The target is a DUF3558 family protein from Nocardia.

Target sequence: MKYRGIAEAVAAMTVIGLFVYGEKGIEWTTTGASTSTSTPAVWNPCTGIPDDALRAAGLLPATEDSGIPSRFGSGREVCRWFAPHISYAVTVYSTTETVTELERWDAEDATIAGRTGRRLKDAGASEHLNCLVAFPAQQGAVQLRVHVYRDSLDDDIPCRVLDLVAPPLMPVLPR

Starting minibinder sequence: MSEEIVLKLFKKVEKEIKKNKSEYEIVDEDIVFEIENAIYIAVKKLLKENGSDSKEDLDAIFYAAAAILKKLVKEKN

The predicted pose of the binder on its target:
């Protein structure tokens, strides 16, 4: 409900800032320098996916975003990149949680770039704006999410984009 | 349009979010995506209302707005 009010305030603030400061924008600050936790590391998509694979998926490496820290937990790494003009974003999750542990009971079989996984229904995001697929991996699971930024879409567009971006990414994902 | 005016507006927005922080105390990833989509729509509308269809401006404003959102969400956690 109040998300619209915050989004409008942030957008207005950004327009004013861009007009006054130019186009440098606000750099993402990480002040919660993670103390080196001794939790076993999972594969980290931010460092594990080479720029060439990102570019082949239509993504801009410079838009790398290590996710929102509100989900601090051992056994989870997250990274996101955007395509030009915010046409879509790809988020890669790496977890010690298995696909079975990640499933909501609204999951269905999916095959993406020849790899079998489970499409997970995400109740918090608009379903027609997202496609999320989890794949078994030795450490637990790896997930790919495509989010498209639009006010109206056909239901299949996010999963069609996932089919297009997954082939250059899949070879570098853990198995 | 001075840096002082921009900083004053930033502080005002930050203050408004802090007043409503009980509604945003626990923000998970799905809620952040919903807010980002709302930001995208709002930025696109504001640009159109100001006679702009520049995709580069949309990109720059959206990335700046998403960075502000992430900072504000991080301060609550």

All structures and outcomes here are computed rather than measured, reflecting how a structure prediction model judges the interface.

Round 1 makes the edits V43M, I61Q and F62Y, and predicted affinity falls. In the starting design, binder I61 rests against target V15 and L18, binder F62 against target F82, I86 and Y149, and binder V43 only grazes target A11. The variant cannot be placed reliably, but adding polar groups at two hydrophobic contacts is a plausible cost. The starting design remains the current lead.

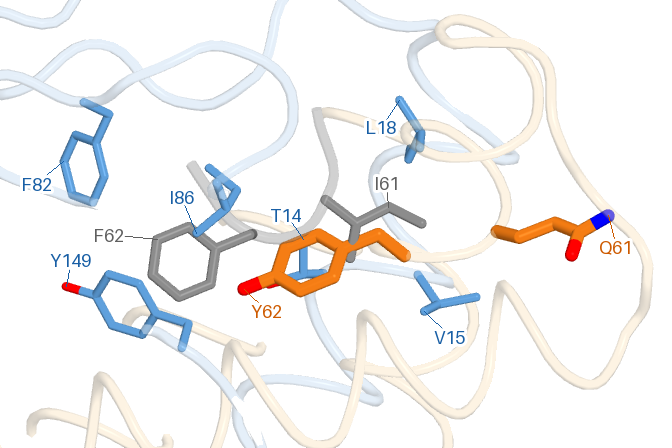
F62Y and I61Q overlaid on the earlier pose near target V15, L18, F82 and I86, with old side chains gray, new ones orange and target residues blue. Throughout, dashed lines are the polar contacts of just the one model drawn; a bond that most other predictions lack is treated as absent in the text.

Round 2 tries K21A, D30N and A66L, giving stronger predicted binding. Binder D30 forms a salt bridge with target R145 but sits close to the like charge of target D122. Neutral N30 instead hydrogen-bonds to D122 and touches target G124. In the binder's third helix, L66 reaches target F82, where alanine makes no lasting contact. Binder position 21 stays out of contact, and the pose shifts away from target V20 and I6. Charge relief and added packing may both help, and all three edits carry forward.

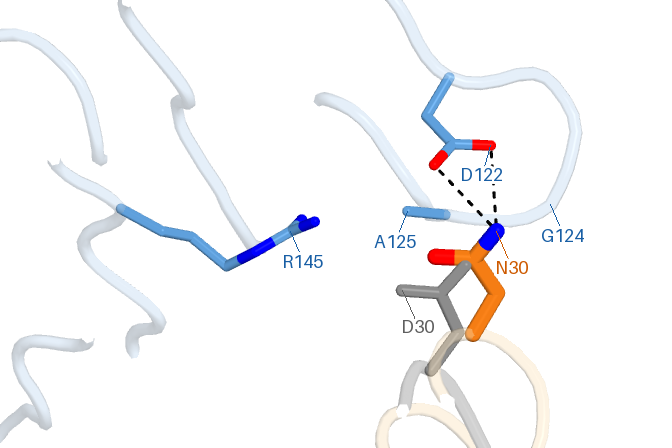
D30N with target D122, G124, A125 and R145.

With F10K, I26G and E29A in round 3, predicted affinity falls sharply. Binder E29, in the second helix, pairs with target R76, hydrogen-bonds to target Y93 and lies against target I68. Alanine cannot supply those polar bonds. Binder F10 and I26 have no stable target partners, though replacing them could loosen the fold. No dependable pose emerges to separate these explanations.

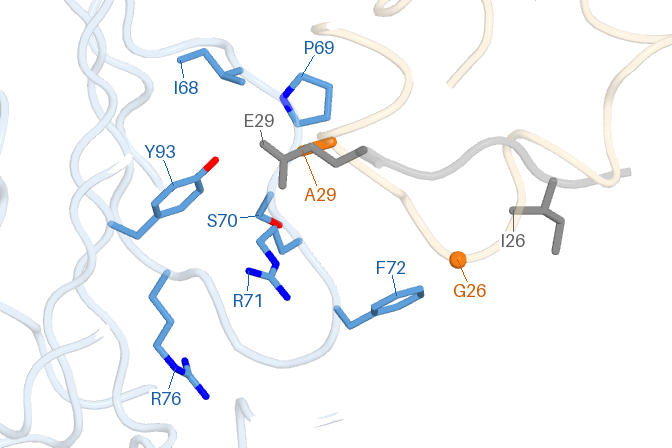
E29A and I26G with target I68, R71, R76 and Y93.

Round 4 pairs E36A with N37Q, and predicted binding is much weaker. In the current lead's second helix, E36 makes a salt bridge to target R80 and a hydrogen bond to target Y149, while N37 leans on target L129. The variant's placement is uncertain. Removing the carboxylate is a likely cause, although the longer amide may also fit poorly.

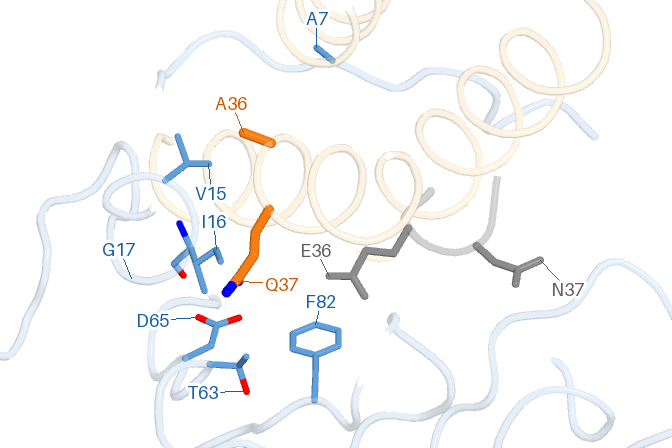
N37Q and E36A overlaid on the earlier pose, with target T63, D65 and F82 among the residues drawn.

Round 5 brings F10Y, N20D and K70W, with a steep fall in predicted affinity. Of these binder positions, only K70 steadily engages the target, lying along its D65 and G67 and pairing with the aspartate's charge. Tryptophan removes that pairing and adds bulk, which may explain why the variant finds no convincing pose.

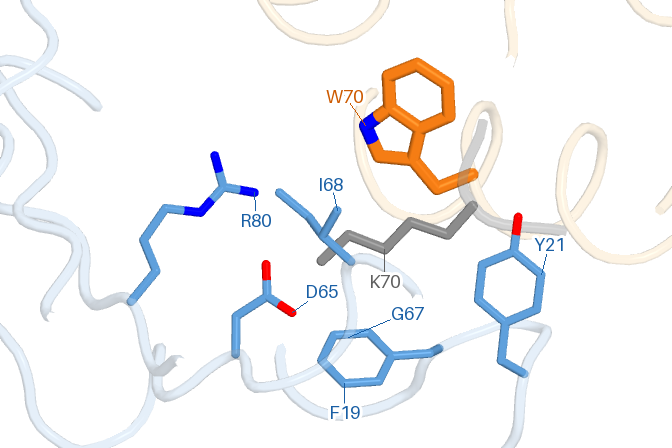
K70W overlaid on the earlier pose near target D65, G67 and I68.

In round 6, E36R, V73A and K74E make predicted binding far weaker. Arginine at binder position 36 would put a positive charge beside target R80, where glutamate forms a salt bridge. Binder V73 also gives up bulk that meets target P69, while binder K74 has no regular partner. Charge repulsion is a reasonable inference, though there is no reliable model of the complex.

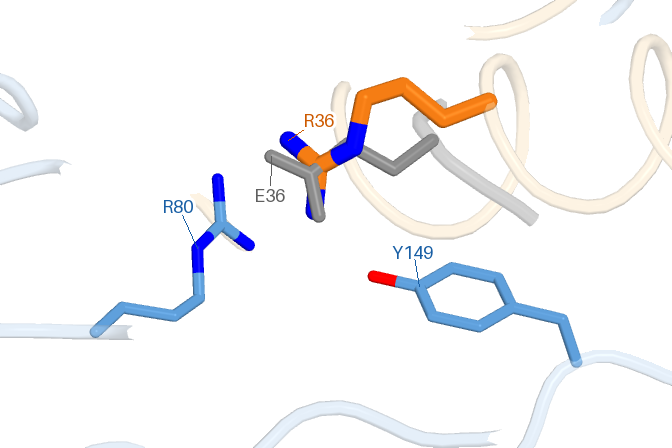
E36R overlaid on the earlier pose beside target R80 and Y149.

Round 7 tests V27M, E29R and A65S, and predicted affinity falls. Binder V27 and A65 make no sustained contact, so suspicion rests on E29R, which swaps the partner of target R76 and Y93 for a charge that R76 should repel. The new contacts cannot be read with confidence.

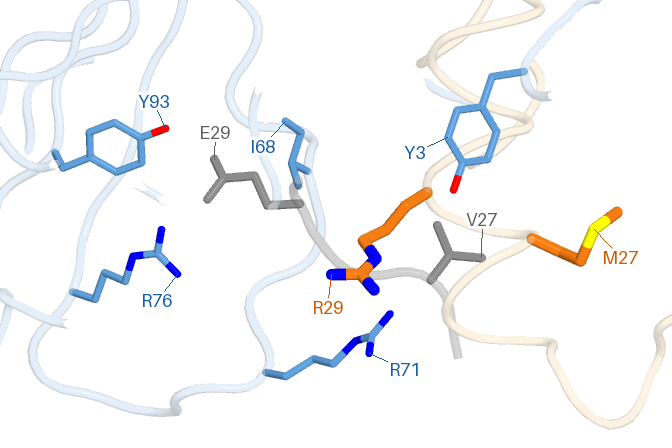
E29R and V27M overlaid on the earlier pose near target R71, R76 and Y93.

I35G, L69A and L72Y follow in round 8, and predicted binding is weaker. None of the original side chains holds the target consistently. In a shifted pose, binder Y72 meets target L18, while binder G35 and A69 brush target I16 and Y21, respectively. These contacts do not explain the loss; trimming hydrophobic side chains and placing glycine in a helix may destabilize the binder. The round 2 design is still the current lead.

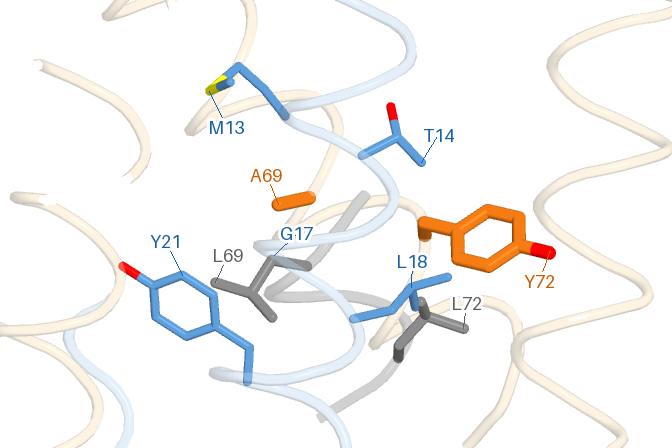
L72Y and L69A near target L18 and Y21, with the old binder overlaid on the new pose.

Round 9 introduces A42S and A67G, and predicted affinity rises. Neither position has a lasting target contact before or after. The pose shifts, however, so that binder V32, L69 and V73 gather around W28 in a target loop, with V73 leaving target P69. The benefit seems indirect, perhaps from burying that large aromatic ring among aliphatic side chains. Both edits join the current lead.

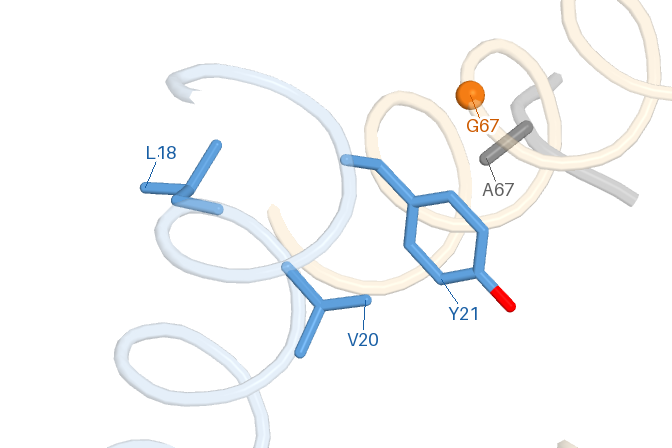
A67G with target L18, V20 and Y21.

Round 10 combines E3Q and F62Y, and predicted binding is much weaker. Binder position 3 stays unengaged, and tyrosine at 62 keeps phenylalanine's contacts with target F82 and I86. But the binder moves: its V32 and L69 leave target W28, and its E36 loses the hydrogen bond to target Y149, although its E29 regains target R76. The added hydroxyl may be hard to accommodate in this hydrophobic patch.

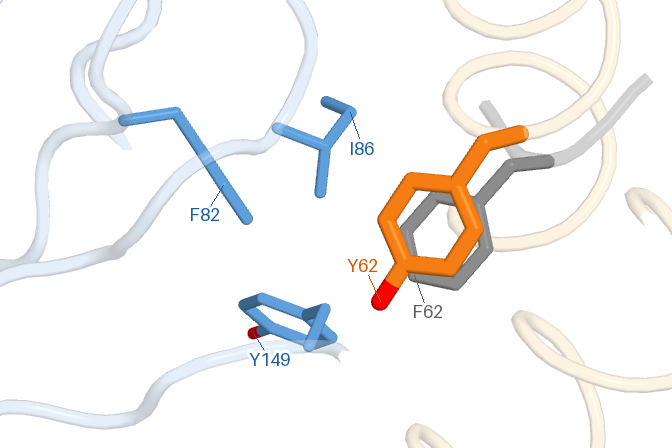
F62Y with target F82, I86 and Y149.

After D28S and V32T in round 11, predicted affinity falls a long way. Binder V32 sits against target W28 and P69, contacts that the similarly shaped but more polar threonine fails to keep. Binder loop residue D28 only skims target P69 and F72, and serine holds neither. As the pose shifts, binder L69 and K70 also lose W28, and binder D59 loses its hydrogen bond to target H85. This suggests that position 32 needs to be nonpolar.

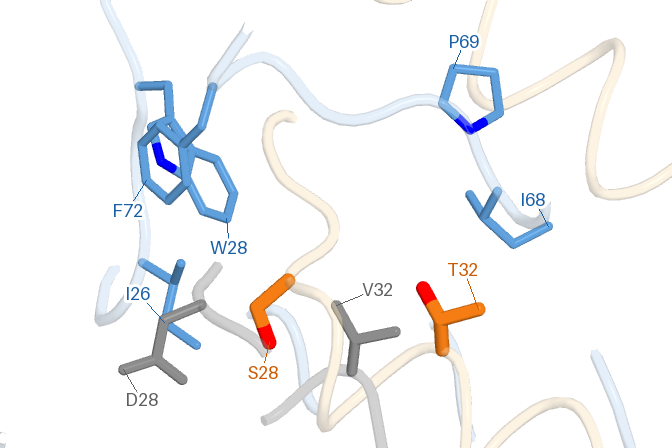
V32T and D28S with target W28, P69 and F72.

Round 12 applies E36W, Y40V and Y63I, leaving predicted binding far weaker. In the current lead, binder Y40 covers target I86 and Y149, and binder Y63 covers target T63, F82 and I86. Smaller branched residues probably cannot span those surfaces, and tryptophan cannot replace the salt bridge from binder E36 to target R80. Without a trustworthy pose, the losses cannot be apportioned.

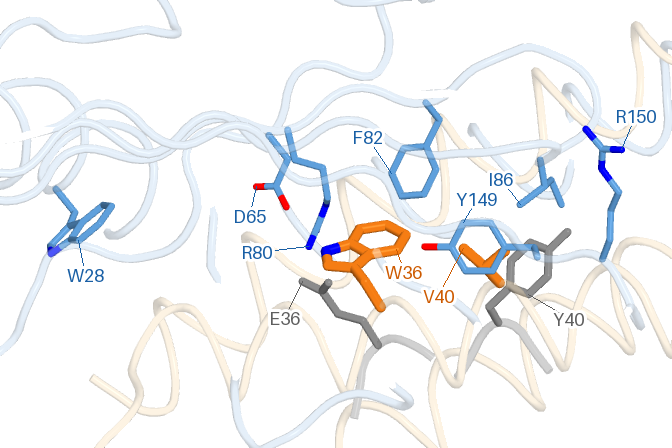
Y40V and E36W with target R80, F82, I86 and Y149.

The edits in round 13 are L7E, F33S and V73I, and predicted affinity falls. Binder position 33 trades packing against target H147 for hydrogen bonds to H147 and target N130. Binder position 73 moves from target W28 to P69, and binder position 7 stays unengaged. The new bonds apparently fail to offset a shift that pulls binder V32 off W28 and P69 and breaks the bond from binder D59 to target H85.

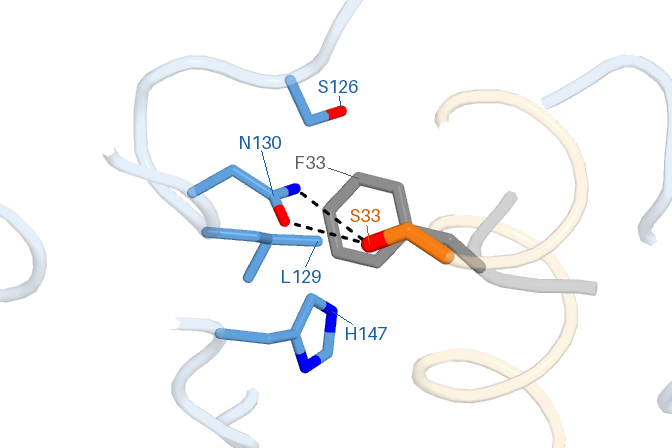
F33S with target S126, L129, N130 and H147.

Round 14 tries F33M with V73A, giving weaker predicted binding. Methionine keeps phenylalanine's contact with target H147 and adds target R145, but position 73 exchanges target W28 for I68. Binder V32 and L69 also release W28 as the pose changes. Uncovering that ring may outweigh a restored salt bridge from binder E29 to target R76. The round 9 design remains the current lead.

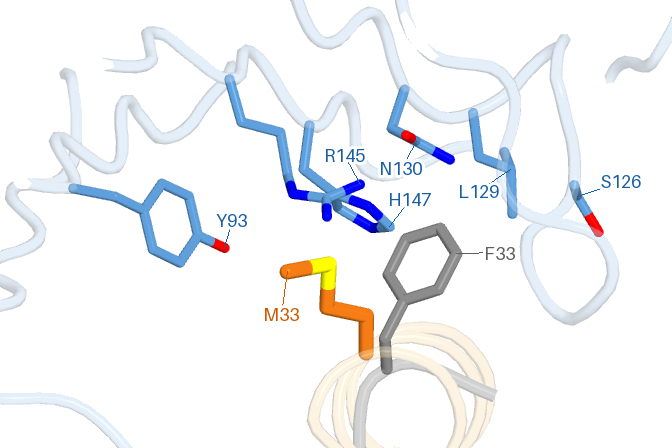
F33M with target Y93, N130, R145 and H147.

Round 15 combines E3Q and N20K, and predicted affinity rises sharply. In the binder's first helix, Q3 settles against target V15, where glutamate has no steady partner, while position 20 remains out of contact. The pose shifts, bringing binder Y63, K70 and K74 against target E23, I26 and T29, respectively, and costing binder E34 a hydrogen bond to target S126. A neutral amide may sit more easily beside valine, but E3Q also appears in the round 10 loss, so it cannot take sole credit. Both edits are kept.

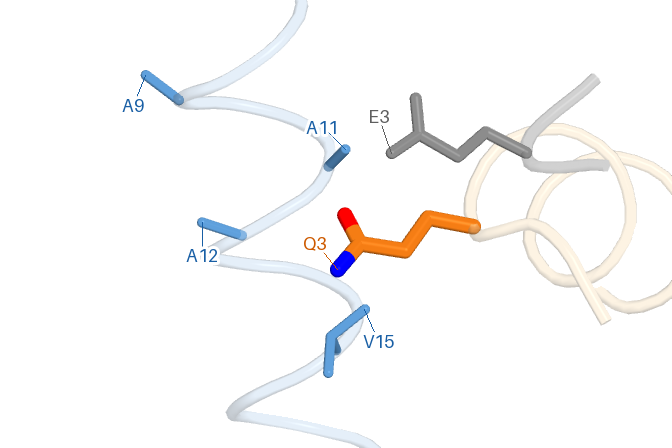
E3Q with target A9, A11, A12 and V15.

The round 15 design is the best overall. It carries E3Q, N20K, K21A, D30N, A42S, A66L and A67G, with a confidently modelled interface and much stronger predicted binding than the start.

Final sequence: MSQEIVLKLFKKVEKEIKKKASEYEIVDENIVFEIENAIYISVKKLLKENGSDSKEDLDAIFYAALGILKKLVKEKN

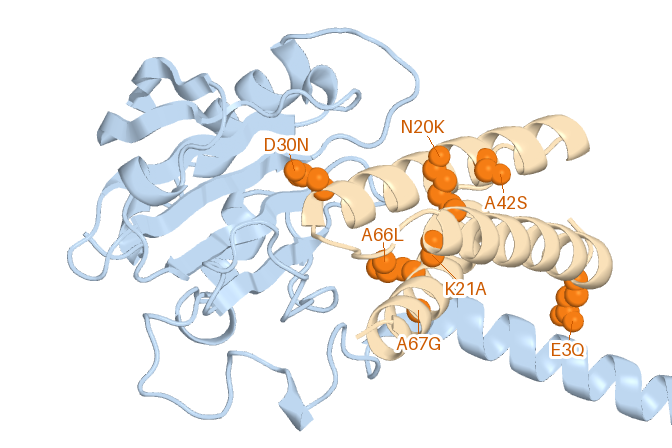
The whole final complex, with the target pale blue, the binder pale orange and side chains that differ from the start as orange spheres.

The predictions favor an interface carried by the binder's second and third helices, though the grouped edits leave each position's role an inference. On the polar side, they favor glutamate at binder 36 for target R80 and Y149, and at binder 29 for target Y93 and a nearby arginine, R145 in the final pose. A neutral amide at binder 30 suits target D122, and lysine at binder 70 suits target D65.

For packing, they favor aromatic binder residues Y40, F62 and Y63, together with L66, across the target's F82, I86 and Y149 patch, and binder F33 near target R145. Binder V32, L69 and V73 supply aliphatic cover for target W28. Predicted binding is weaker in every variant that replaces binder E29 or E36, adds a hydroxyl at binder 62, or loses contacts with target W28, so these are the changes to avoid.